User: The target is a VRR-NUC domain-containing protein from Opitutaceae.

Target sequence: MPRHIESRLQAAFVAWWNLAHRGLGVPDARLLFAVPNGGARNAVTGSILKGEGVRAGIPDICLAVPNITRGGKAHGLFLEFKTTVGRVREEQQQVMAALRGQGYEAVVVRTFGQAQQAVTQYLTGREIAL

Starting binder sequence: DEEEEERRGFVEAMTSGLQGLDPSLATFTYSPAEIEDALDDIEVLLEVAGVPPDNPAFREFRRRMREAAPEGNFRDILRAFISSPGFQEALRRQ

Here is the predicted structure of the unmutated complex.
């Protein structure tokens, strides 16, 4: 019985992407990747990662594929995974606004289906509507 | 109750997403190594859905995928698995 299905949504989405990427016109699956967000469990590990440039508030997933040549206007897509009750923290909102200001799409997804929909709409040059 | 609804929503989205993949699968040749990678990814999806990796329907699916490489009808094999009674019963037991 799944006990933490929501905590595994990101892993399931990545597994889906590994199967779907070629059909979506992206020949290399590695152009979608997880971004470390600085959530280290202890102070020593957290300090080392921060020193290496890990930043709080960065979205969980980056798709480093522009959709400009697909009818869109963006240089890339960032996805933030949240549970249905999870709040988007102010720092996360500020980072997403900064990304949008630089020509990236940045969206919050709360279900596996929303993540699939966001990527599919993005890669077809559509405005993401979840 | 909300957790059960979220699990049910995940299962529905996962099933739909797997069914939506297969047009692209039908147009590609897969090496044995690529088949193993795809099976690993499907296993991740099933584990999140609560379907154990030793499920008999999944074992049969793995066998058929391996036998069909490199140019098998992977879309049909995937659809048959997703629709199978063994897989559907495993989902309901969660």
């Amino acid at each position: 019985m799944p006990r933490h299905i929501e905590s595994r949504l990101q892993a399931a989405f990545v597994a889906w992407w590994n199967l779907a990427h070629r059909g979506l016109g992206v020949p290399d699956a590695r152009l979608l990747f997880a971004v470390p967000n600085g959530g280290a469990r202890n102070a020593v590990t957290g300090s080392i990662l921060k020193g290496e440039g890990v930043r709080a508030g960065i979205p969980d997933i980056c798709l480093a594929v522009p959709n400009i040549t697909r009818g869109g206007k963006a240089h890339g897509l960032f996805l933030e995974f949240k549970t249905t009750v999870g709040r988007v923290r102010e720092e996360q909102q500020q980072v997403m606004a900064a990304l949008r200001g630089q020509g990236y799409e940045a969206v919050v997804v709360r279900t596996f289906g929303q993540a699939q929909q966001a990527v599919t709409q993005y890669l077809t040059g559509r405005e993401i509507a979840l | 109750d909300e957790e059960e609804e979220e699990r049910r929503g995940f299962v529905e989205a996962m099933t739909s997403g797997l069914q939506g993949l297969d047009p692209s699968l039908a147009t590609f040749t897969y090496s044995p190594a690529e088949i193993e990678d795809a099976l690993d990814d499907i296993e991740v999806l099933l584990e999140v859905a609560g379907v154990p990796p030793d499920n008999p329907a999944f074992r049969e699916f793995r066998r058929r995928m391996r036998e069909a490489a490199p140019e098998g009808n992977f879309r049909d094999i995937l659809r048959a698995f997703i629709s199978s009674p063994g897989f559907q019963e495993a989902l309901r037991r969660q």

Model: Every structure and effect on binding described here comes from computation, not experiment.

User: Take leucine in place of both Phe10 and Val48 in the binder. Phe10 rests on the target's Leu9, Ala12 and Phe112, and Val48 on its Arg8 and Ala12. Would you expect these mutations to destabilise the complex?

Model: Yes, the complex is likely destabilised, and no reliable binding pose emerges. Leucine may be a poor substitute for an aromatic ring beside target Phe112, though either mutation could be responsible.

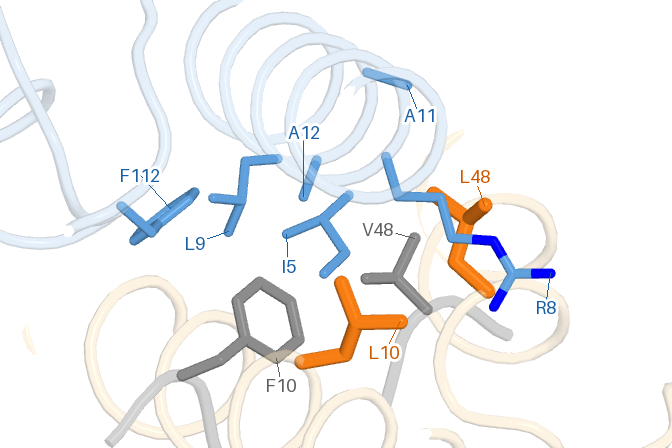
Leucine in place of binder Phe10 and Val48 near target Arg8, Leu9, Ala12 and Phe112, with old side chains gray, new ones orange and target residues blue. The close-ups each come from a single predicted structure, whose polar contacts are dashed; only those that persist from model to model count as bonds in the text.

User: What's the binding verdict on glutamine in place of Asp41 with phenylalanine in place of Glu47? Asp41 hydrogen-bonds to target Asn18 and packs against it, Ala15 and Leu19. Glu47 grazes target Arg8.

Model: Unfavorable: much weaker predicted binding, with no dependable pose. Glutamine is longer than aspartate and uncharged, so it may miss the bond to Asn18. A negative charge near Arg8 also disappears.

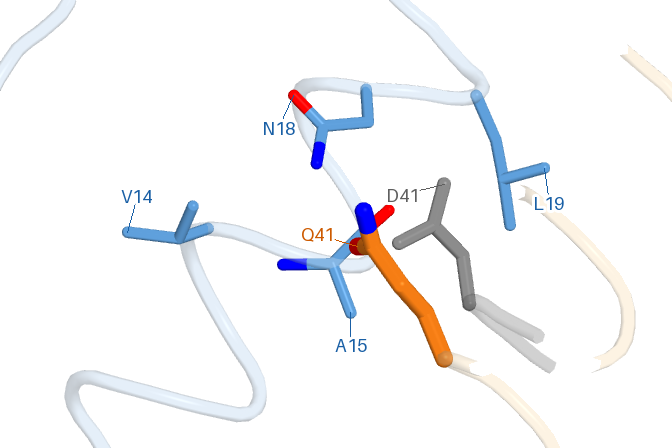
Glutamine in place of binder Asp41, by target Ala15, Asn18 and Leu19.

User: Does phenylalanine in place of Leu45, with tyrosine in place of Glu47, weaken or strengthen the association? Leu45 sits against target Ala12, Ala15 and Phe112, while Glu47 skims Arg8.

Model: It is predicted to weaken it greatly, leaving the binder's placement uncertain. A rigid ring at position 45 may fit badly against the target helix, though the tyrosine could contribute.

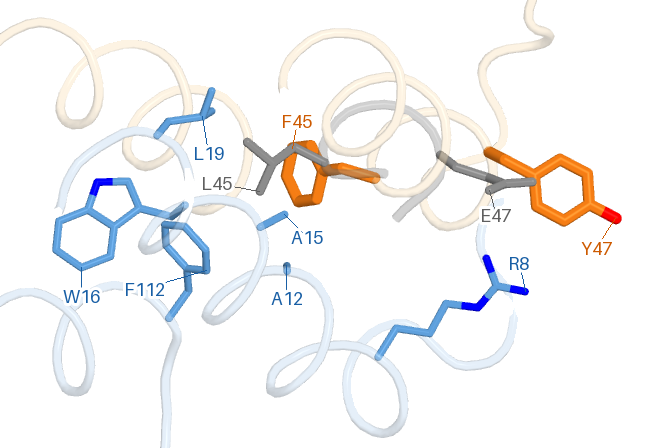
Phenylalanine and tyrosine in place of binder Leu45 and Glu47, near target Arg8, Ala12, Ala15 and Phe112.

User: How does lysine in place of both Glu34 and Glu47 fare against the parent sequence? They lightly touch target Arg22 and Arg8, respectively.

Model: It fares worse in the prediction, and finds no convincing pose. Both mutations put positive charge near an arginine, plausibly turning attraction into repulsion.

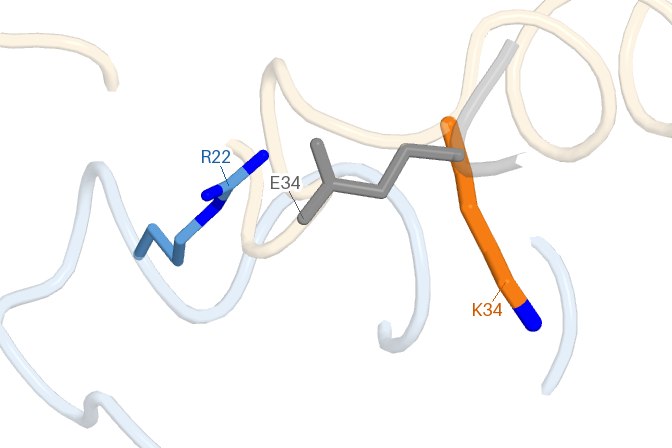
Lysine in place of binder Glu34, near target Arg22.

User: How is the thermodynamic favorability of binding affected by aspartate in place of the binder's Glu6 and threonine in place of Glu34? Glu6 packs against and hydrogen-bonds to Thr84 in a target loop, and Glu34 brushes target Arg22.

Model: It is predicted to go down sharply, with the pose unresolved. Aspartate keeps the charge but is one carbon shorter, perhaps too short to reach Thr84. Threonine meanwhile removes a charge that complements Arg22.

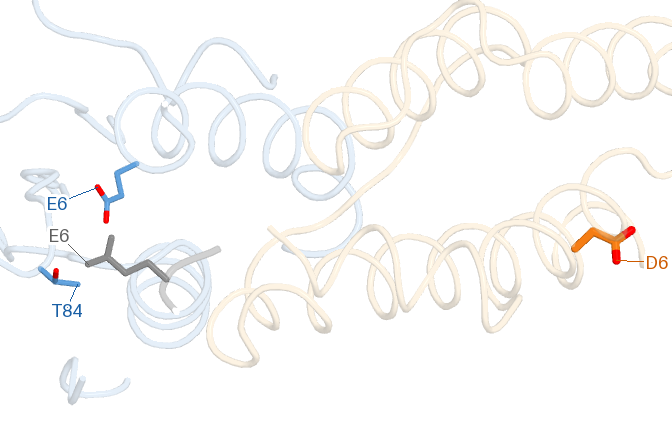
Aspartate in place of binder Glu6, near the target's Thr84 and its own Glu6.

User: How does asparagine in place of Leu45, with tryptophan in place of Glu47, look for binding? Leu45 covers target Ala12, Ala15 and Phe112, and Glu47 just reaches Arg8.

Model: Poor: modelled binding deteriorates greatly, and no trustworthy pose appears. Burying a polar amide on a nonpolar patch probably costs hydrogen bonds to water without replacing them. The tryptophan's share is unknown.

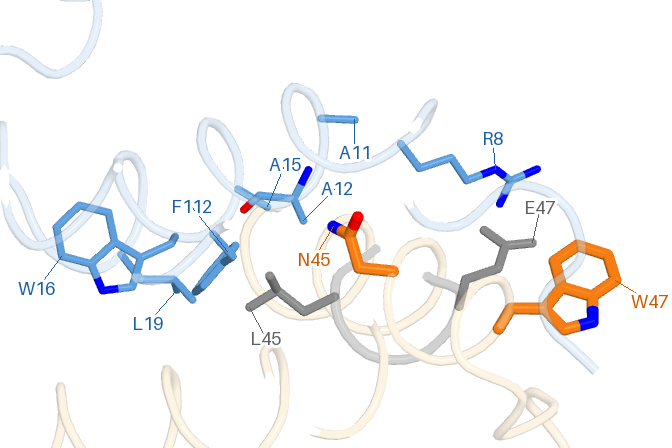
Asparagine and tryptophan in place of binder Leu45 and Glu47, near target Arg8, Ala12, Ala15 and Phe112.

User: Would you expect leucine in place of both Ala13 and Asp41 to destabilise the complex? Ala13 touches target Phe112, and Asp41 lies against target Ala15 and Leu19 while bonding to Asn18.

Model: Yes, it is likely destabilised, with no well-defined pose. Leucine's side chain cannot hydrogen-bond to Asn18, and the extra bulk at position 13 may crowd Phe112.

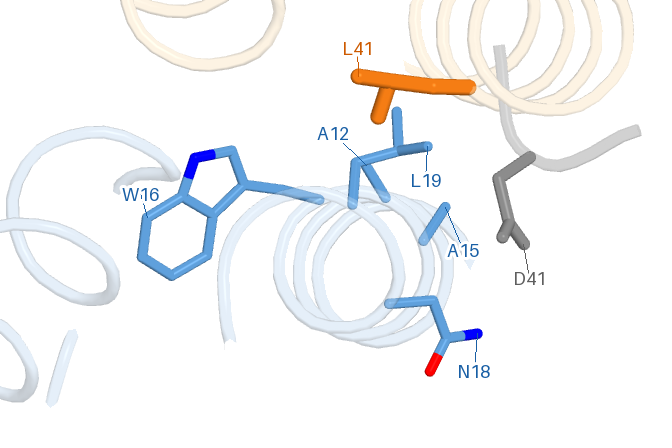
Leucine in place of binder Asp41, by target Ala15, Asn18 and Leu19.

User: What's the verdict on leucine in place of Tyr30 with phenylalanine in place of Ala38? Tyr30, in a binder loop, grazes target Arg22, and Ala38 grazes target Leu19.

Model: Unfavorable: weaker computed binding and an uncertain pose. Such marginal contacts do little to explain the loss.

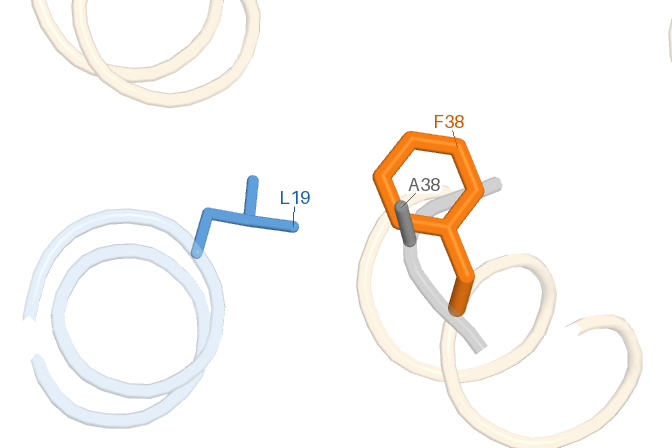
Phenylalanine in place of binder Ala38, near target Leu19.

User: Does threonine in place of the binder's Leu18, with leucine in place of Ile42, weaken or strengthen the association? Ile42 packs against target Leu19, which Leu18 only brushes.

Model: It is expected to weaken it, and the binder cannot be placed reliably. Both mutations reshape the nonpolar surroundings of Leu19, so a looser fit there is plausible.

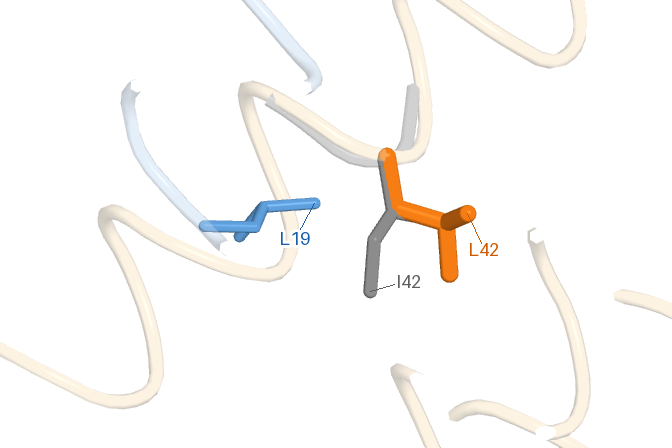
Leucine in place of binder Ile42, beside target Leu19.

User: How does lysine in place of Leu45, with methionine in place of Gln94, compare with the parent sequence? Leu45 contacts target Ala12, Ala15 and Phe112. Gln94, at the binder's tip, makes no lasting contact.

Model: It fares far worse in the model, with no credible pose. Lysine is the likelier cause, since it brings a charge onto a hydrophobic patch, but it isn't tested alone.

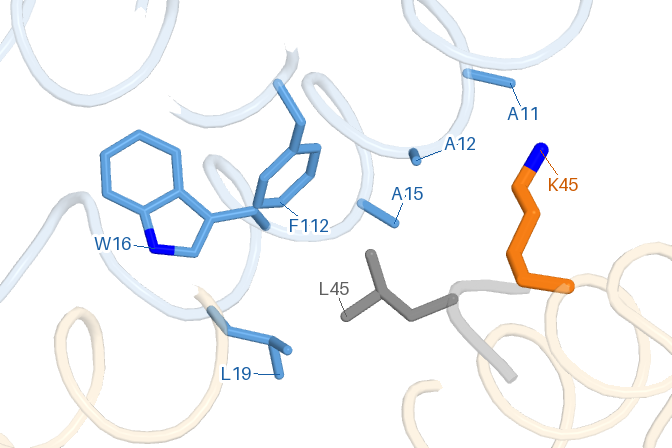
Lysine in place of binder Leu45, facing target Ala12, Ala15, Trp16 and Phe112.

User: How is the favorability of binding affected by tyrosine in place of Phe10 and methionine in place of Leu45? Both old residues touch target Ala12 and Phe112, with Phe10 also on Leu9 and Leu45 on Ala15.

Model: It is predicted to go up substantially, and this variant becomes the parent sequence. Tyr10 packs against target Ala12 and Phe112, Met45 against Ala15 and Trp16, and binder Val44 gains a contact with Ala11. Tyrosine preserves the aromatic ring, while methionine's flexible, unbranched, nonpolar chain seems able to reach Trp16. The credit can't be divided between them.

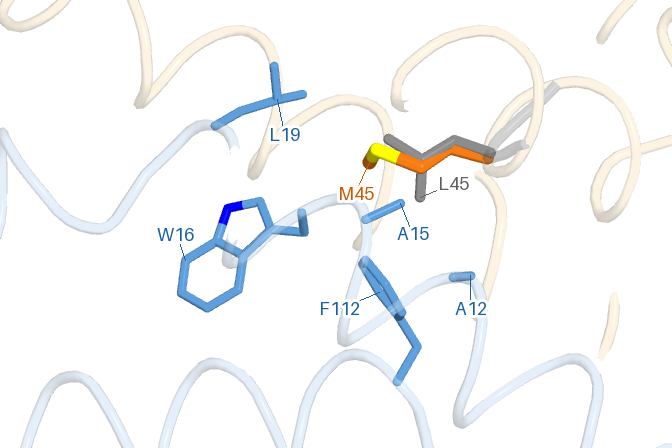
Methionine in place of binder Leu45, facing target Ala12, Ala15, Trp16 and Phe112.

User: How does lysine in place of Gly17, with alanine in place of Glu47, look for binding? Gly17 lightly touches target Trp16 and Gln116, and Glu47 skims Arg8.

Model: Poor: predicted binding falls steeply and the pose becomes unreliable. Where glycine allows a close approach to Trp16, a long charged chain may not fit. Alanine also removes the acid near Arg8.

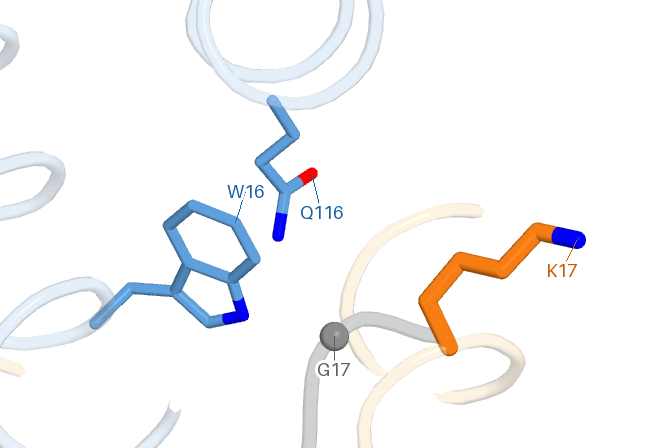
Lysine in place of binder Gly17, near target Trp16 and Gln116.

User: Would you expect aspartate in place of Glu4 and histidine in place of Phe28 to destabilise the complex? Glu4 has no persistent target contact, and Phe28, in a binder loop, leans on target Arg22.

Model: No, the complex is likely stabilised considerably, and this is the new parent sequence. His28 keeps the packing on Arg22 and adds a hydrogen bond to it. Binder Ser24 now touches target Ala20 and bonds to its backbone, and Met45 picks up Ala12. Histidine, a flat ring with polar nitrogens, is the likelier contributor because Asp4 still makes no steady contact, though neither is tested alone.

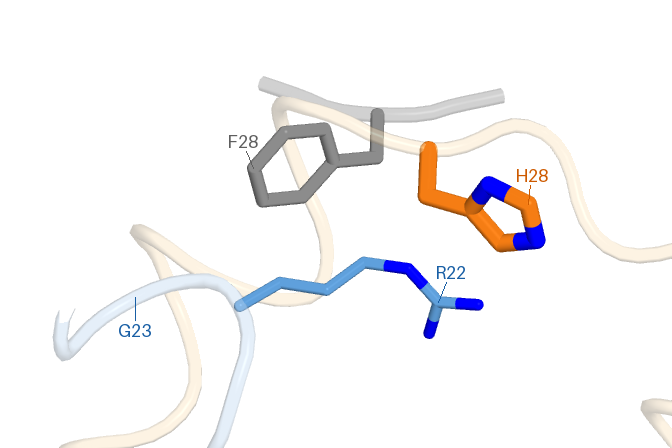
Histidine in place of binder Phe28, by target Arg22 and Gly23.

User: What's the verdict on leucine in place of Tyr30 with valine in place of Met45? Tyr30 brushes target Leu19 and Arg22, while Met45 spans Ala12, Ala15 and Trp16.

Model: Unfavorable: far weaker predicted binding, without a settled pose. Short, branched valine probably cannot reach Trp16. Leucine at position 30 also appears in an earlier unfavorable variant, so it may share the blame.

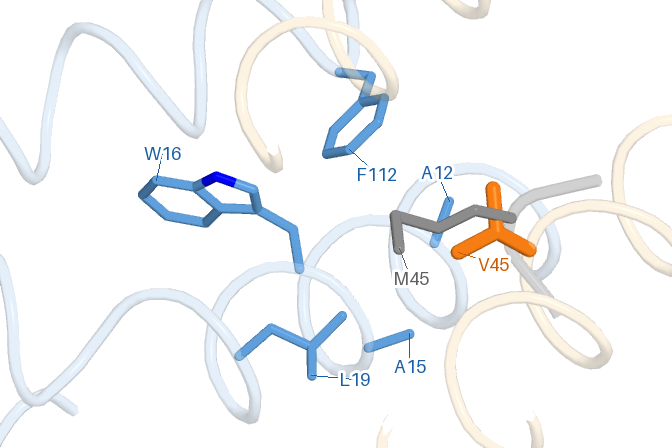
Valine in place of binder Met45, facing target Ala12, Ala15 and Trp16.

User: Does leucine in place of Tyr10, with glutamate in place of Asp37, weaken or strengthen the association? Tyr10 now lies against target Leu9, Ala12 and Phe112, and Asp37 has no steady contact.

Model: It is predicted to weaken it greatly. Leu10 packs only against target Arg8, and Glu37 gains no lasting contact. Binder Glu6 loses its bond to Thr84, and Ser24 its hold on Ala20. Both variants with Leu10 do poorly, suggesting that a ring here helps seat the binder's first helix.

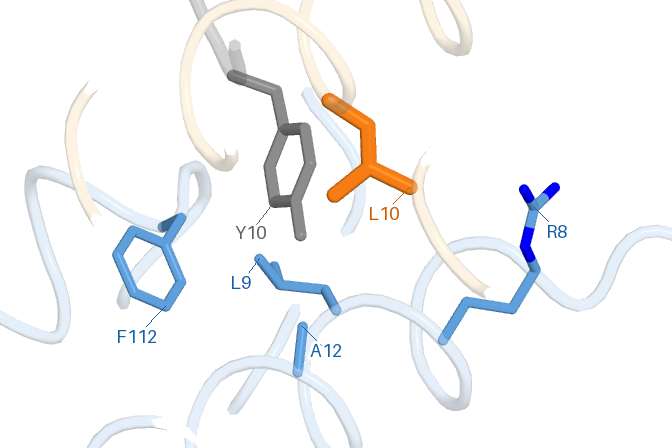
Leucine in place of binder Tyr10, near target Arg8, Leu9, Ala12 and Phe112.

User: How does phenylalanine in place of Arg7, with asparagine in place of Asp41, fare against the parent sequence? Arg7 has no stable target contact. Asp41 bonds to target Asn18 and packs against Ala15 and Leu19.

Model: It fares much worse in the prediction, with no clear pose. Asparagine keeps aspartate's size but loses its charge, as glutamine and leucine do, so the carboxylate may matter. Phe7 could also be responsible.

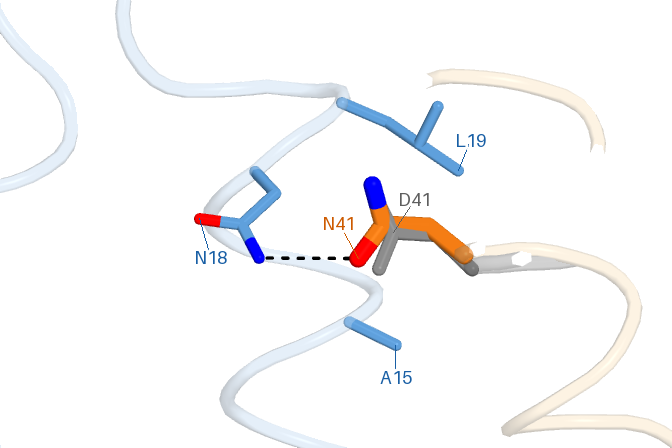
Asparagine in place of binder Asp41, by target Ala15, Asn18 and Leu19.

User: How is the favorability of binding affected by phenylalanine in place of both Arg7 and His28? Arg7 makes no regular contact, while His28 packs against and bonds to target Arg22.

Model: The computed favorability goes down markedly, and the pose is in doubt. Phenylalanine's ring cannot make histidine's hydrogen bond. However, earlier parent sequences tolerate Phe28, and Phe7 is common to this variant and the previous one, so it is suspect too.

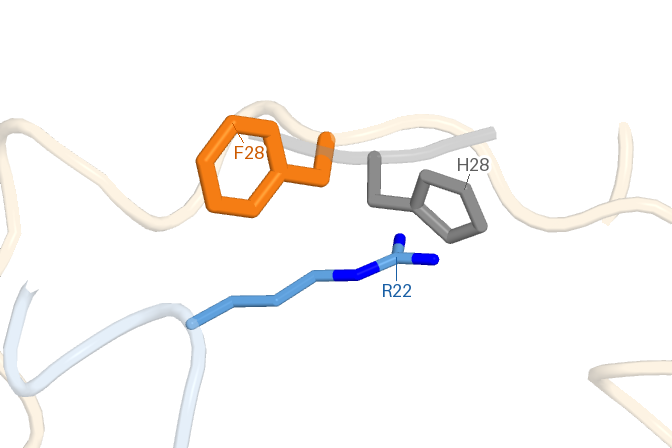
Phenylalanine in place of binder His28, beside target Arg22.

User: How does phenylalanine in place of Ala13, with tyrosine in place of Met14, look for binding? Ala13 rests on target Phe112, which Met14 only grazes.

Model: Poor: modelled binding deteriorates greatly. Both new rings pack against Phe112, and Tyr14 also reaches target Ala12, but binder Tyr10 loses both those contacts and His28 loses its bond to Arg22. The added bulk seems to displace Tyr10 and shift the binder.

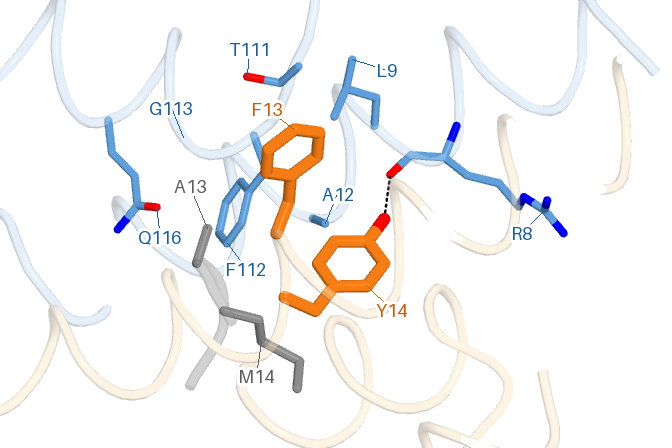
Phenylalanine and tyrosine in place of binder Ala13 and Met14, near target Ala12 and Phe112.

User: Which design is best overall?

Model: The current parent sequence, which carries aspartate in place of Glu4, tyrosine in place of Phe10, histidine in place of Phe28 and methionine in place of Leu45. It is predicted to bind far better than the starting binder, with a confidently modelled interface.

Final binder sequence: DEEDEERRGYVEAMTSGLQGLDPSLATHTYSPAEIEDALDDIEVMLEVAGVPPDNPAFREFRRRMREAAPEGNFRDILRAFISSPGFQEALRRQ

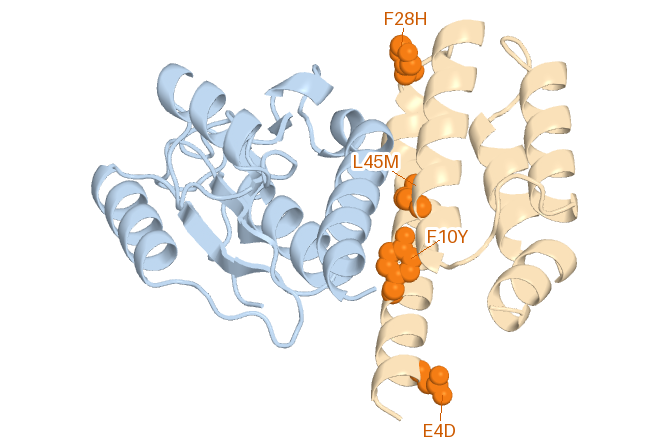
The final complex, with the target pale blue, the binder pale orange and side chains that differ from the start as orange spheres.

User: What does this target want from a binder?

Model: The predictions favor close nonpolar packing along the target helix from Arg8 to Ala20 and on neighboring Phe112. That means an aromatic ring at binder position 10, a small residue at 13, and flexible methionine at 45 reaching Trp16. Binder Leu21 and Ile42 cover target Leu19, while Val44 and Val48 cover Ala11, Ala12 and Ala15.

Around that patch they favor hydrogen bonds: binder Glu6 to target Thr84, Asp41 to Asn18, His28 to Arg22, Ser24 to the backbone of Leu19, Ala20 and Gly23, and the backbone of Glu47 to Arg8.

They disfavor leucine at 10, extra bulk at 13, 14 or 17, and polar, charged, aromatic or short side chains at 45. Losing the acid at 34, 41 or 47 also looks unfavorable, as does phenylalanine at 7. Because every variant pairs two mutations, each single-position preference remains an inference.